Sequence edits to a minibinder against a bacterial flavin reductase

The starting design is a helical minibinder of 90 residues that lies against a bacterial flavin reductase, mainly through its first and third helices. All structures and changes in binding described here are predicted, not measured.

Target sequence: MASILERVPWATWVMTLSYDGNRAGMVVRWVQRCATEPVLVSVAVKKCHSLEPLIRDSRGFALNLIDESDRLLLKKFDSYHAPDELGDPFDALEVSRWATGSPILKRARAAIDCEVVRHLDLEADCELFIGQVHEAKIVTPGG

Starting design: HYEEDLDALQRQLIGVFRRALAEFEAAGGLSPEEYVQLGERIAAEAEREMARLVAQAPPEVQRDGGIIAFVLKQFFLYIVLPKAAEVELN

This is the structural model for those sequences.
């Protein structure tokens, strides 16, 4: 059991997107490349919030690789999906935009900019999206 | 057409996944090692069933159907299975 679990890369990402003037994000921890021509990634997204409809409408998202020690950034997106009465998690964050228009967090180590190509509704506590990678770059070089 | 055929295949593949999940969740009182072994067996059986469905589908959707099948298998093995084993200990 332990050796199998250790082979899964458990990087921490903030998935970000925007649609019709709204932007949202949430922490996701399962991102896997599932094809190479074109490059496709899968991402598991918790189902119980309004983020899923926004992903479908935007047809795009970005994955922002975050250092697990960046607890303030992770708190901003741990349970928050979009701006609401409690605030905008993007406040005081510097963002850029790449090909899909999804927000790219400038403090991320790296980012993957994707177009949504499939949605897998599993009728479980999360859903899977498959994205075609348009661009993947280091954002903040280490060291 | 392509989209209709792929949507139909996707529904079949998700059906296989749901059956595999139900079989796995029906098991109880297993050790973490026993859950892993059961889950790996169930995943292998589901993978074979999905491969058959992909092969029977129109050729133009077989590659993308295979990608969907791969993602479902990986999600089961690396998210569903470890989560169940850890929750059982708590």
């Amino acid at each position: 059991m332990a050796s199998i679990l250790e082979r899964v890369p458990w990087a921490t990402w903030v998935m970000t997107l925007s649609y019709d003037g709204n932007r949202a994000g949430m922490v996701v921890r399962w991102v896997q490349r599932c094809a190479t021509e074109p490059v496709l990634v899968s991402v598991a997204v918790k189902k119980c919030h309004s983020l899923e409809p926004l992903i479908r409408d935007s047809r795009g998202f970005a994955l922002n690789l975050i250092d697990e020690s960046d607890r303030l950034l992770l708190k901003k997106f741990d349970s928050y999906h979009a701006p609401d009465e409690l605030g905008d998690p993007f406040d005081a964050l510097e963002v850029s935009r790449w090909a899909t228009g999804s927000p790219i967090l400038k403090r991320a180590r790296a980012a993957i900019d994707c177009e949504v190509v499939r949605h897998l509704d599993l009728e479980a506590d999360c859903e899977l999206f498959i994205g075609q990678v348009h661009e993947a770059k280091i954002v903040t070089p280490g060291g | 057409h392509y989209e209709e055929d792929l949507d139909a295949l996707q529904r079949q593949l998700i059906g296989v996944f749901r059956r595999a999940l139900a079989e796995f969740e029906a098991a109880g009182g297993l050790s973490p090692e026993e859950y892993v072994q059961l889950g790996e067996r169930i995943a292998a059986e589901a993978e074979r069933e999905m491969a058959r469905l992909v092969a029977q589908a129109p050729p133009e959707v077989q590659r993308d159907g295979g990608i969907i099948a791969f993602v479902l298998k990986q999600f089961f093995l690396y998210i569903v299975l470890p989560k169940a084993a850890e929750v059982e200990l708590n």

Helix 1 follows the target from R118 to E123, with binder E3 and D7 forming salt bridges to R118. Helix 3 lays I67, F70, V71 and F75 across a largely hydrophobic surface of the target's strands, then continues toward the target's N-terminal segment. Each variant is compared with the working design, the best one up to that point.

Variant 1. F70L replaces a helix 3 phenylalanine that rests against target C34. The variant ranks far worse, and no reliable bound arrangement emerges. Leucine is also hydrophobic, so the size or flat face of the ring probably matters here.

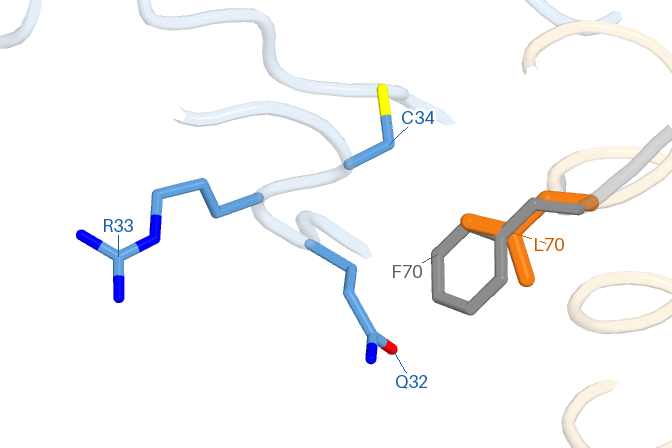
F70L is shown beside target Q32, R33 and C34, with the old side chain gray, the new one orange and target residues blue. In every panel, a dashed line is a polar contact in that particular model; the description keeps to bonds found in a majority of the models.

Variant 2. L6M changes a helix 1 leucine that lies against target R118. Predicted affinity decreases. Methionine still meets R118, but binder V71 loses target I130 and binder Y78 loses target V8, suggesting that the longer, more flexible side chain shifts how the binder sits.

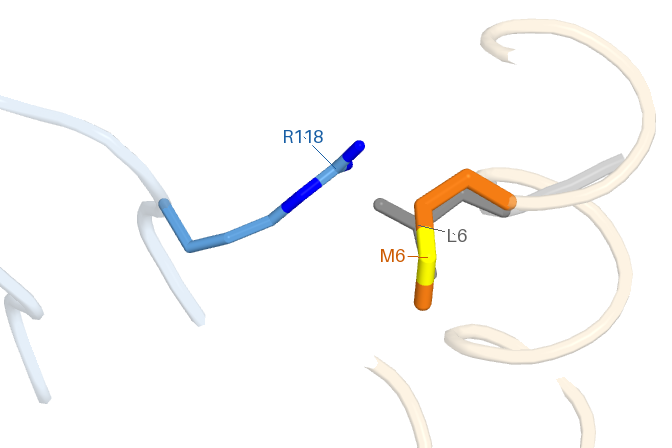
L6M is shown with target R118.

Variant 3. Y78F removes the hydroxyl from a helix 3 tyrosine in contact with target V8. The ranking is about the same, and the edit is not kept. Phenylalanine preserves the V8 contact, so the hydroxyl seems to add little in this version of the binder.

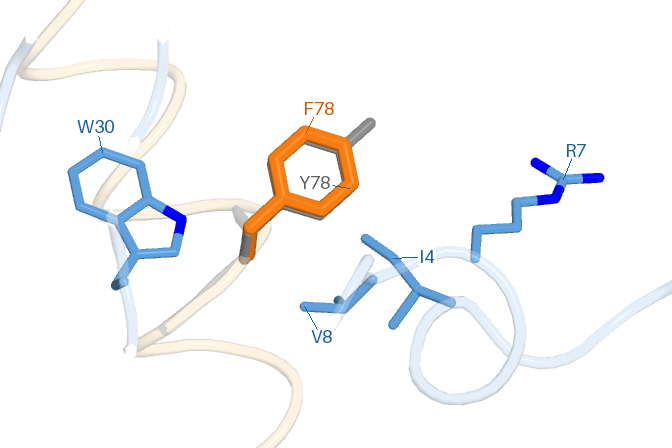
Y78F is shown among target I4, R7, V8 and W30.

Variant 4. E40Q alters a helix 2 glutamate with no consistent target partner, while I67Q replaces a helix 3 isoleucine seated on target C34 and L40. The pair is predicted to bind far worse, and the binder cannot be placed with confidence. Burying a polar amide on a hydrophobic patch is a plausible cause, although the two edits are not separated.

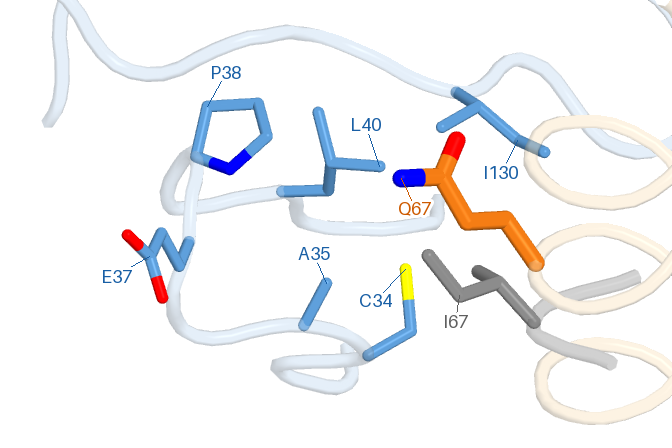
I67Q is shown near target C34, A35, L40 and I130.

Variant 5. F75W enlarges the helix 3 ring that nestles among target W30, A44, L122, C126 and L128. Predicted affinity decreases sharply, leaving no dependable model of the complex. The pocket may be too tight for tryptophan's double ring.

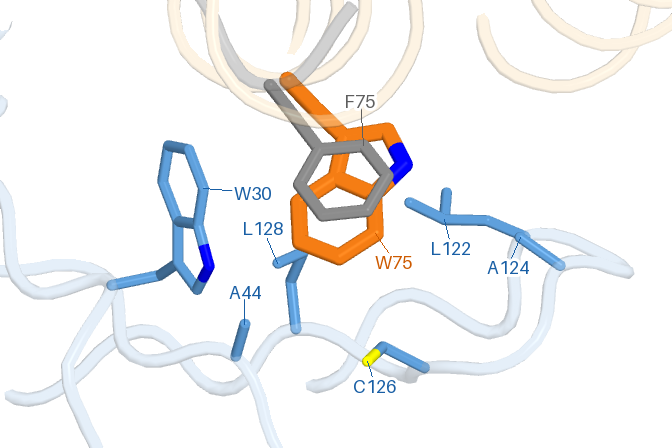
F75W is shown with target W30, A44, L122, C126 and L128.

Variant 6. Y78H puts a smaller, more polar ring in place of the tyrosine touching target V8. Predicted binding is essentially unchanged, and tyrosine stays. Histidine meets target W10 instead, and binder E40 gains a hydrogen bond to the backbone of target S3, so gains and losses may balance.

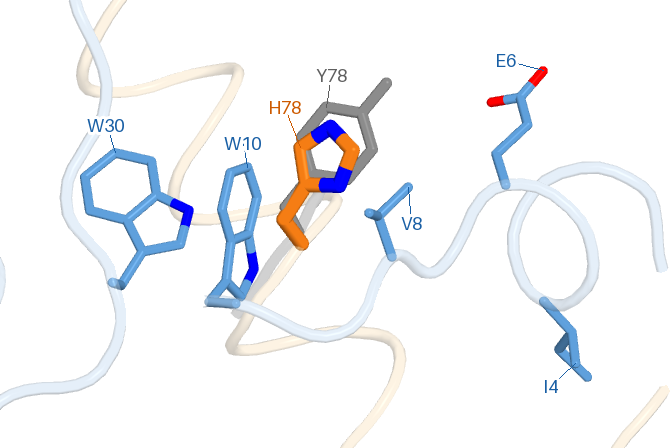
Y78H is shown near target I4, V8, W10 and W30.

Variant 7. Q74N shortens a helix 3 glutamine that touches target W30 and Q32 and hydrogen bonds to the latter. This variant ranks better and becomes the working design. Asparagine makes the same contacts, so they do not explain the gain. A shorter side chain may give up less freedom of movement on binding.

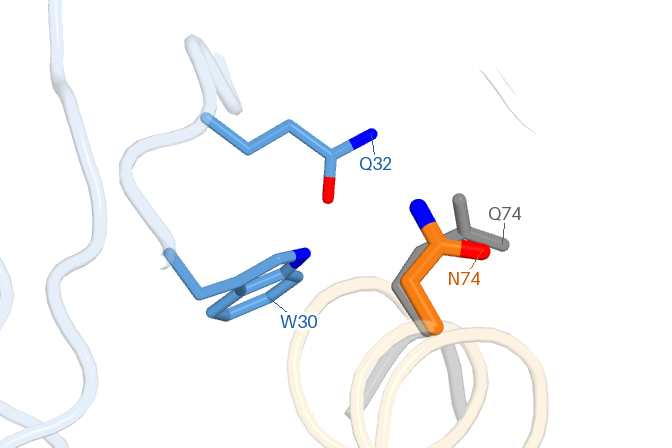
Q74N is shown beside target W30 and Q32.

Variant 8. F75Y adds a hydroxyl to the ring in the target's hydrophobic pocket, and Y78F removes one from a residue that now only grazes target R7, W10, W30 and Q32. The combination is predicted to bind worse. Y75 keeps target A44, L122 and L128 but loses W30 and C126, while F78 meets target I4, V8 and W30. Binder R18 also loses its hydrogen bond to the backbone of target E123. A hydroxyl may suit the pocket poorly, but either edit could be responsible.

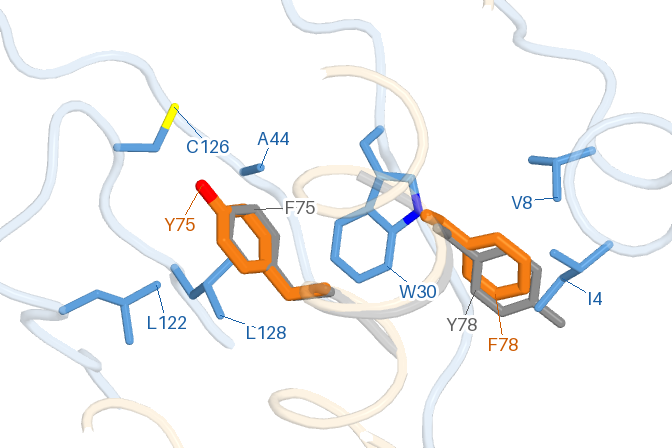
F75Y and Y78F are shown with target I4, V8, W30, A44, L122, C126 and L128.

Variant 9. Y78F is made alone, now alongside N74, replacing the tyrosine that brushes target R7, W10, W30 and Q32. It ranks worse. F78 settles against target W10, but binder F75 loses target W30, and binder R18 loses its hydrogen bonds to the backbone of target L122 and E123. The same edit is neutral in variant 3, so its effect appears to depend on binder position 74. It could also account for the decline in variant 8.

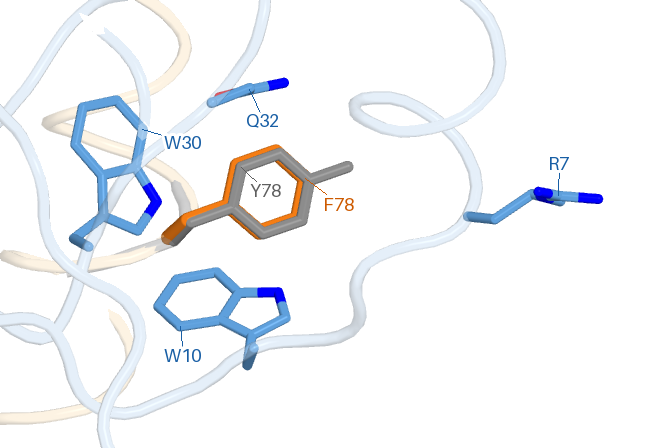
Y78F is shown among target R7, W10, W30 and Q32.

Variant 10. F75N substitutes a small amide for the ring held between target W30, L122 and their neighbours. The variant ranks far worse and yields no trustworthy placement. Asparagine probably leaves the pocket underfilled and its own polar groups unpaired.

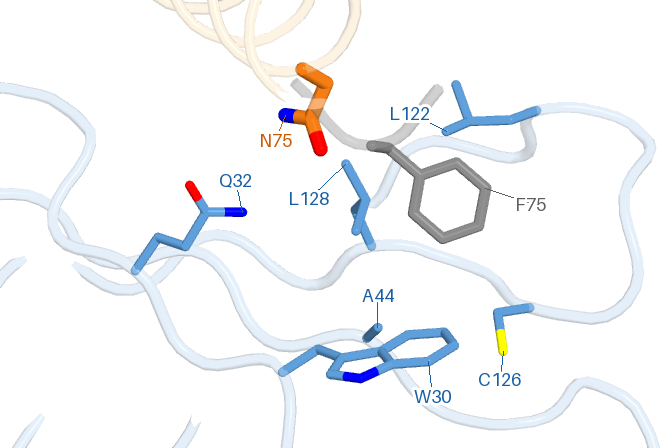
F75N is shown with target W30, Q32, A44, L122, C126 and L128.

Variant 11. F75I exchanges the same pocket-filling ring for a branched aliphatic side chain. Predicted affinity decreases steeply, and the bound position is uncertain. Hydrophobicity alone appears insufficient without phenylalanine's reach and shape.

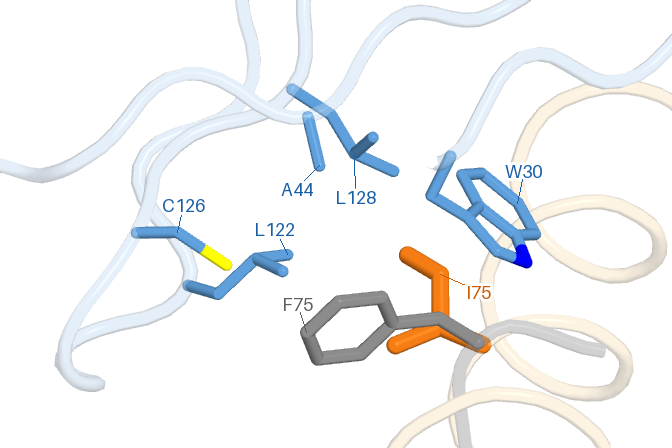
F75I is shown among target W30, A44, L122, C126 and L128.

Variant 12. E33I replaces a helix 2 glutamate that has no lasting contact with the target. The result is predicted to bind worse. Isoleucine finds no partner either, while binder R18 loses its backbone hydrogen bonds to target L122 and E123, and binder I67 loses target A35. The effect is presumably indirect.

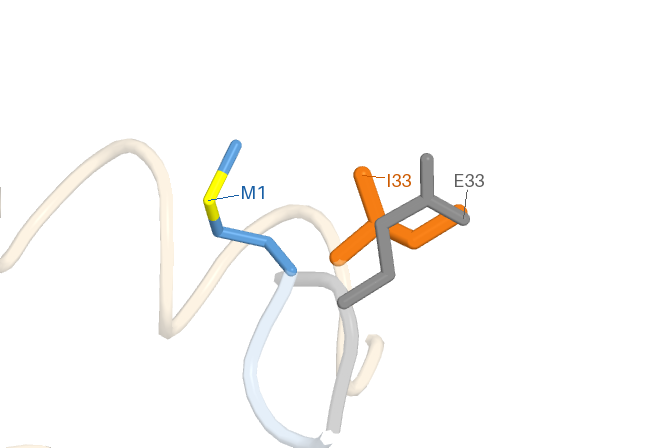
E33I is shown with target M1.

Variant 13. G28P changes a loop glycine that does not engage the target, and Y78F changes the tyrosine lightly touching target R7, W10, W30 and Q32. Together they rank far worse. P28 gains no contact and F78 meets target V8, while binder F75 loses target W30 and binder R18 loses its bond to the backbone of target E123. The decline exceeds that of Y78F alone, suggesting that proline adds a penalty, perhaps by straining the loop between helices 1 and 2.

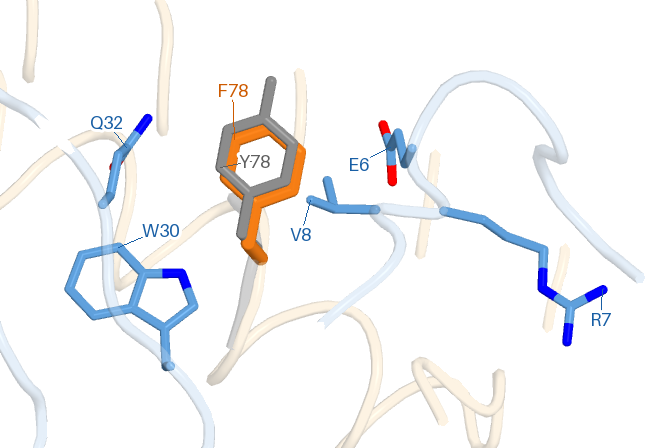
Y78F is shown near target E6, R7, V8, W30 and Q32.

Variant 14. A22S in helix 1 and P82K in helix 3 change two residues without stable target contacts in the working design. Predicted affinity increases greatly, and both edits are carried forward. S22 remains off the interface, and K82 only skims target V8. Elsewhere, binder I14 gains target L122 and binder V71 gains target W30. Binder I67 loses target A35, binder I79 loses target W30, and binder N74 no longer hydrogen bonds to target Q32. Proline disrupts helical hydrogen bonding, so its removal may let helix 3 seat better, but neither edit is tested alone.

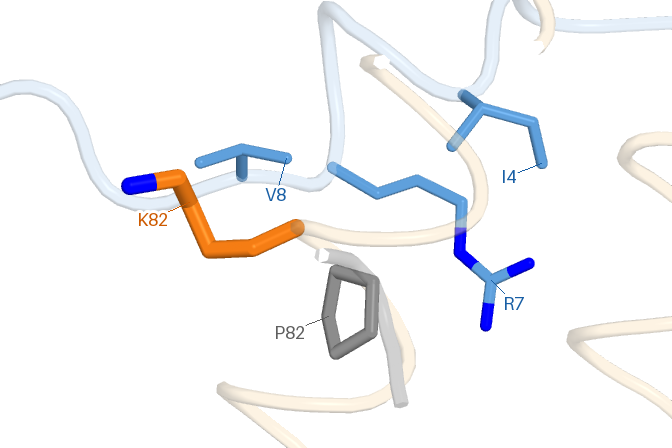
P82K is shown beside target I4, R7 and V8.

Variant 15. E40S removes a helix 2 glutamate that now forms a salt bridge with target R7, and F75L replaces the ring touching target W30, A44, L122, C126 and L128. This variant is predicted to bind far worse. The salt bridge disappears, and L75 reaches only W30 and L128. Binder V71 trades target I130 for L128, binder Y78 gains target W10, and binder I68 loses target L120. Both the lost charge pair and the underfilled pocket may contribute.

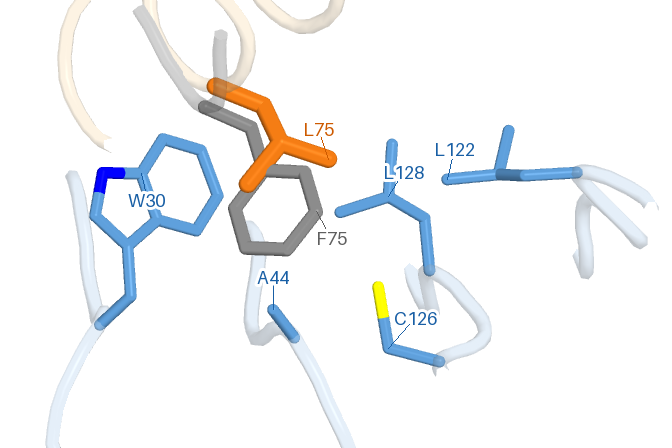
F75L is shown with target W30, A44, L122, C126 and L128.

Variant 16. K82E reverses the charge of the lysine skimming target V8, while E88L replaces a glutamate near the end of helix 3 that touches target I4. The ranking hardly moves, and neither edit is kept. E82 has no regular partner, L88 lies against target M1 and L5, and binder V36 gains target I4. A positive charge at position 82 seems dispensable, unless the two edits offset each other.

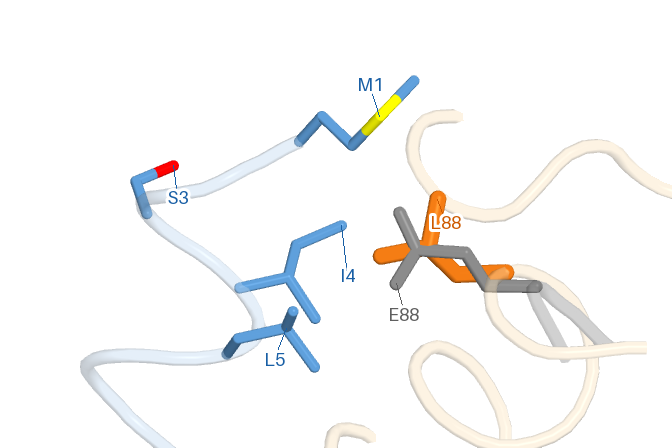
E88L is shown near target M1, S3, I4 and L5.

The best design overall is variant 14, which carries A22S, Q74N and P82K. It ranks far better than the starting design, and its interface is predicted with confidence.

Final design: HYEEDLDALQRQLIGVFRRALSEFEAAGGLSPEEYVQLGERIAAEAEREMARLVAQAPPEVQRDGGIIAFVLKNFFLYIVLKKAAEVELN

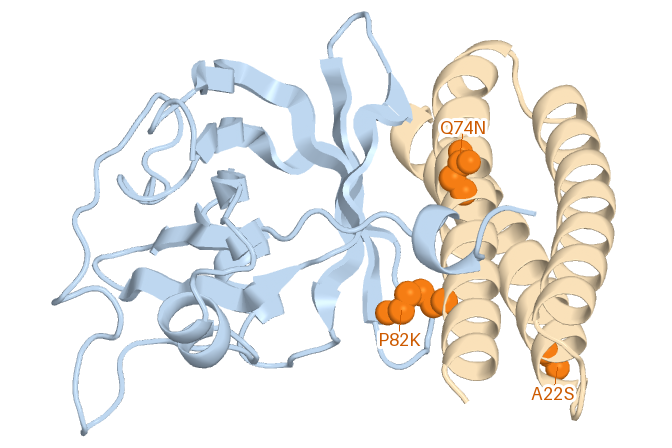
The final complex is shown with the target pale blue, the binder pale orange and the side chains changed by A22S, Q74N and P82K as orange spheres.

The predictions favor a binder that covers the target's strands with closely fitted hydrophobic side chains from helix 3. Phenylalanine is preferred at binder position 75, in the pocket formed by target W30, A44, L122, C126 and L128, and at position 70, against target C34. Binder I67 and V71 extend this nonpolar face. Beside it, the shorter amide of asparagine is favored over glutamine at 74, and with N74 present, tyrosine outranks phenylalanine at 78.

On helix 1, the modelled interface pairs acidic E3 and D7 with target R118, sets hydrophobic I14 and F17 against target L122, and links Q10 and R18 to the target's backbone. None of these is varied, but leucine is preferred to methionine at binder position 6. On helix 2, acidic E40 meets target R7. Serine at binder position 22 together with replacement of the helical proline at 82 is strongly favored, despite little direct contact.

The predictions argue against a larger, aliphatic or small polar residue at binder position 75, leucine at 70 and isoleucine at 33. On the weaker evidence of paired edits, they also disfavor a polar residue at 67, loss of the acid at 40 and proline in the loop at 28.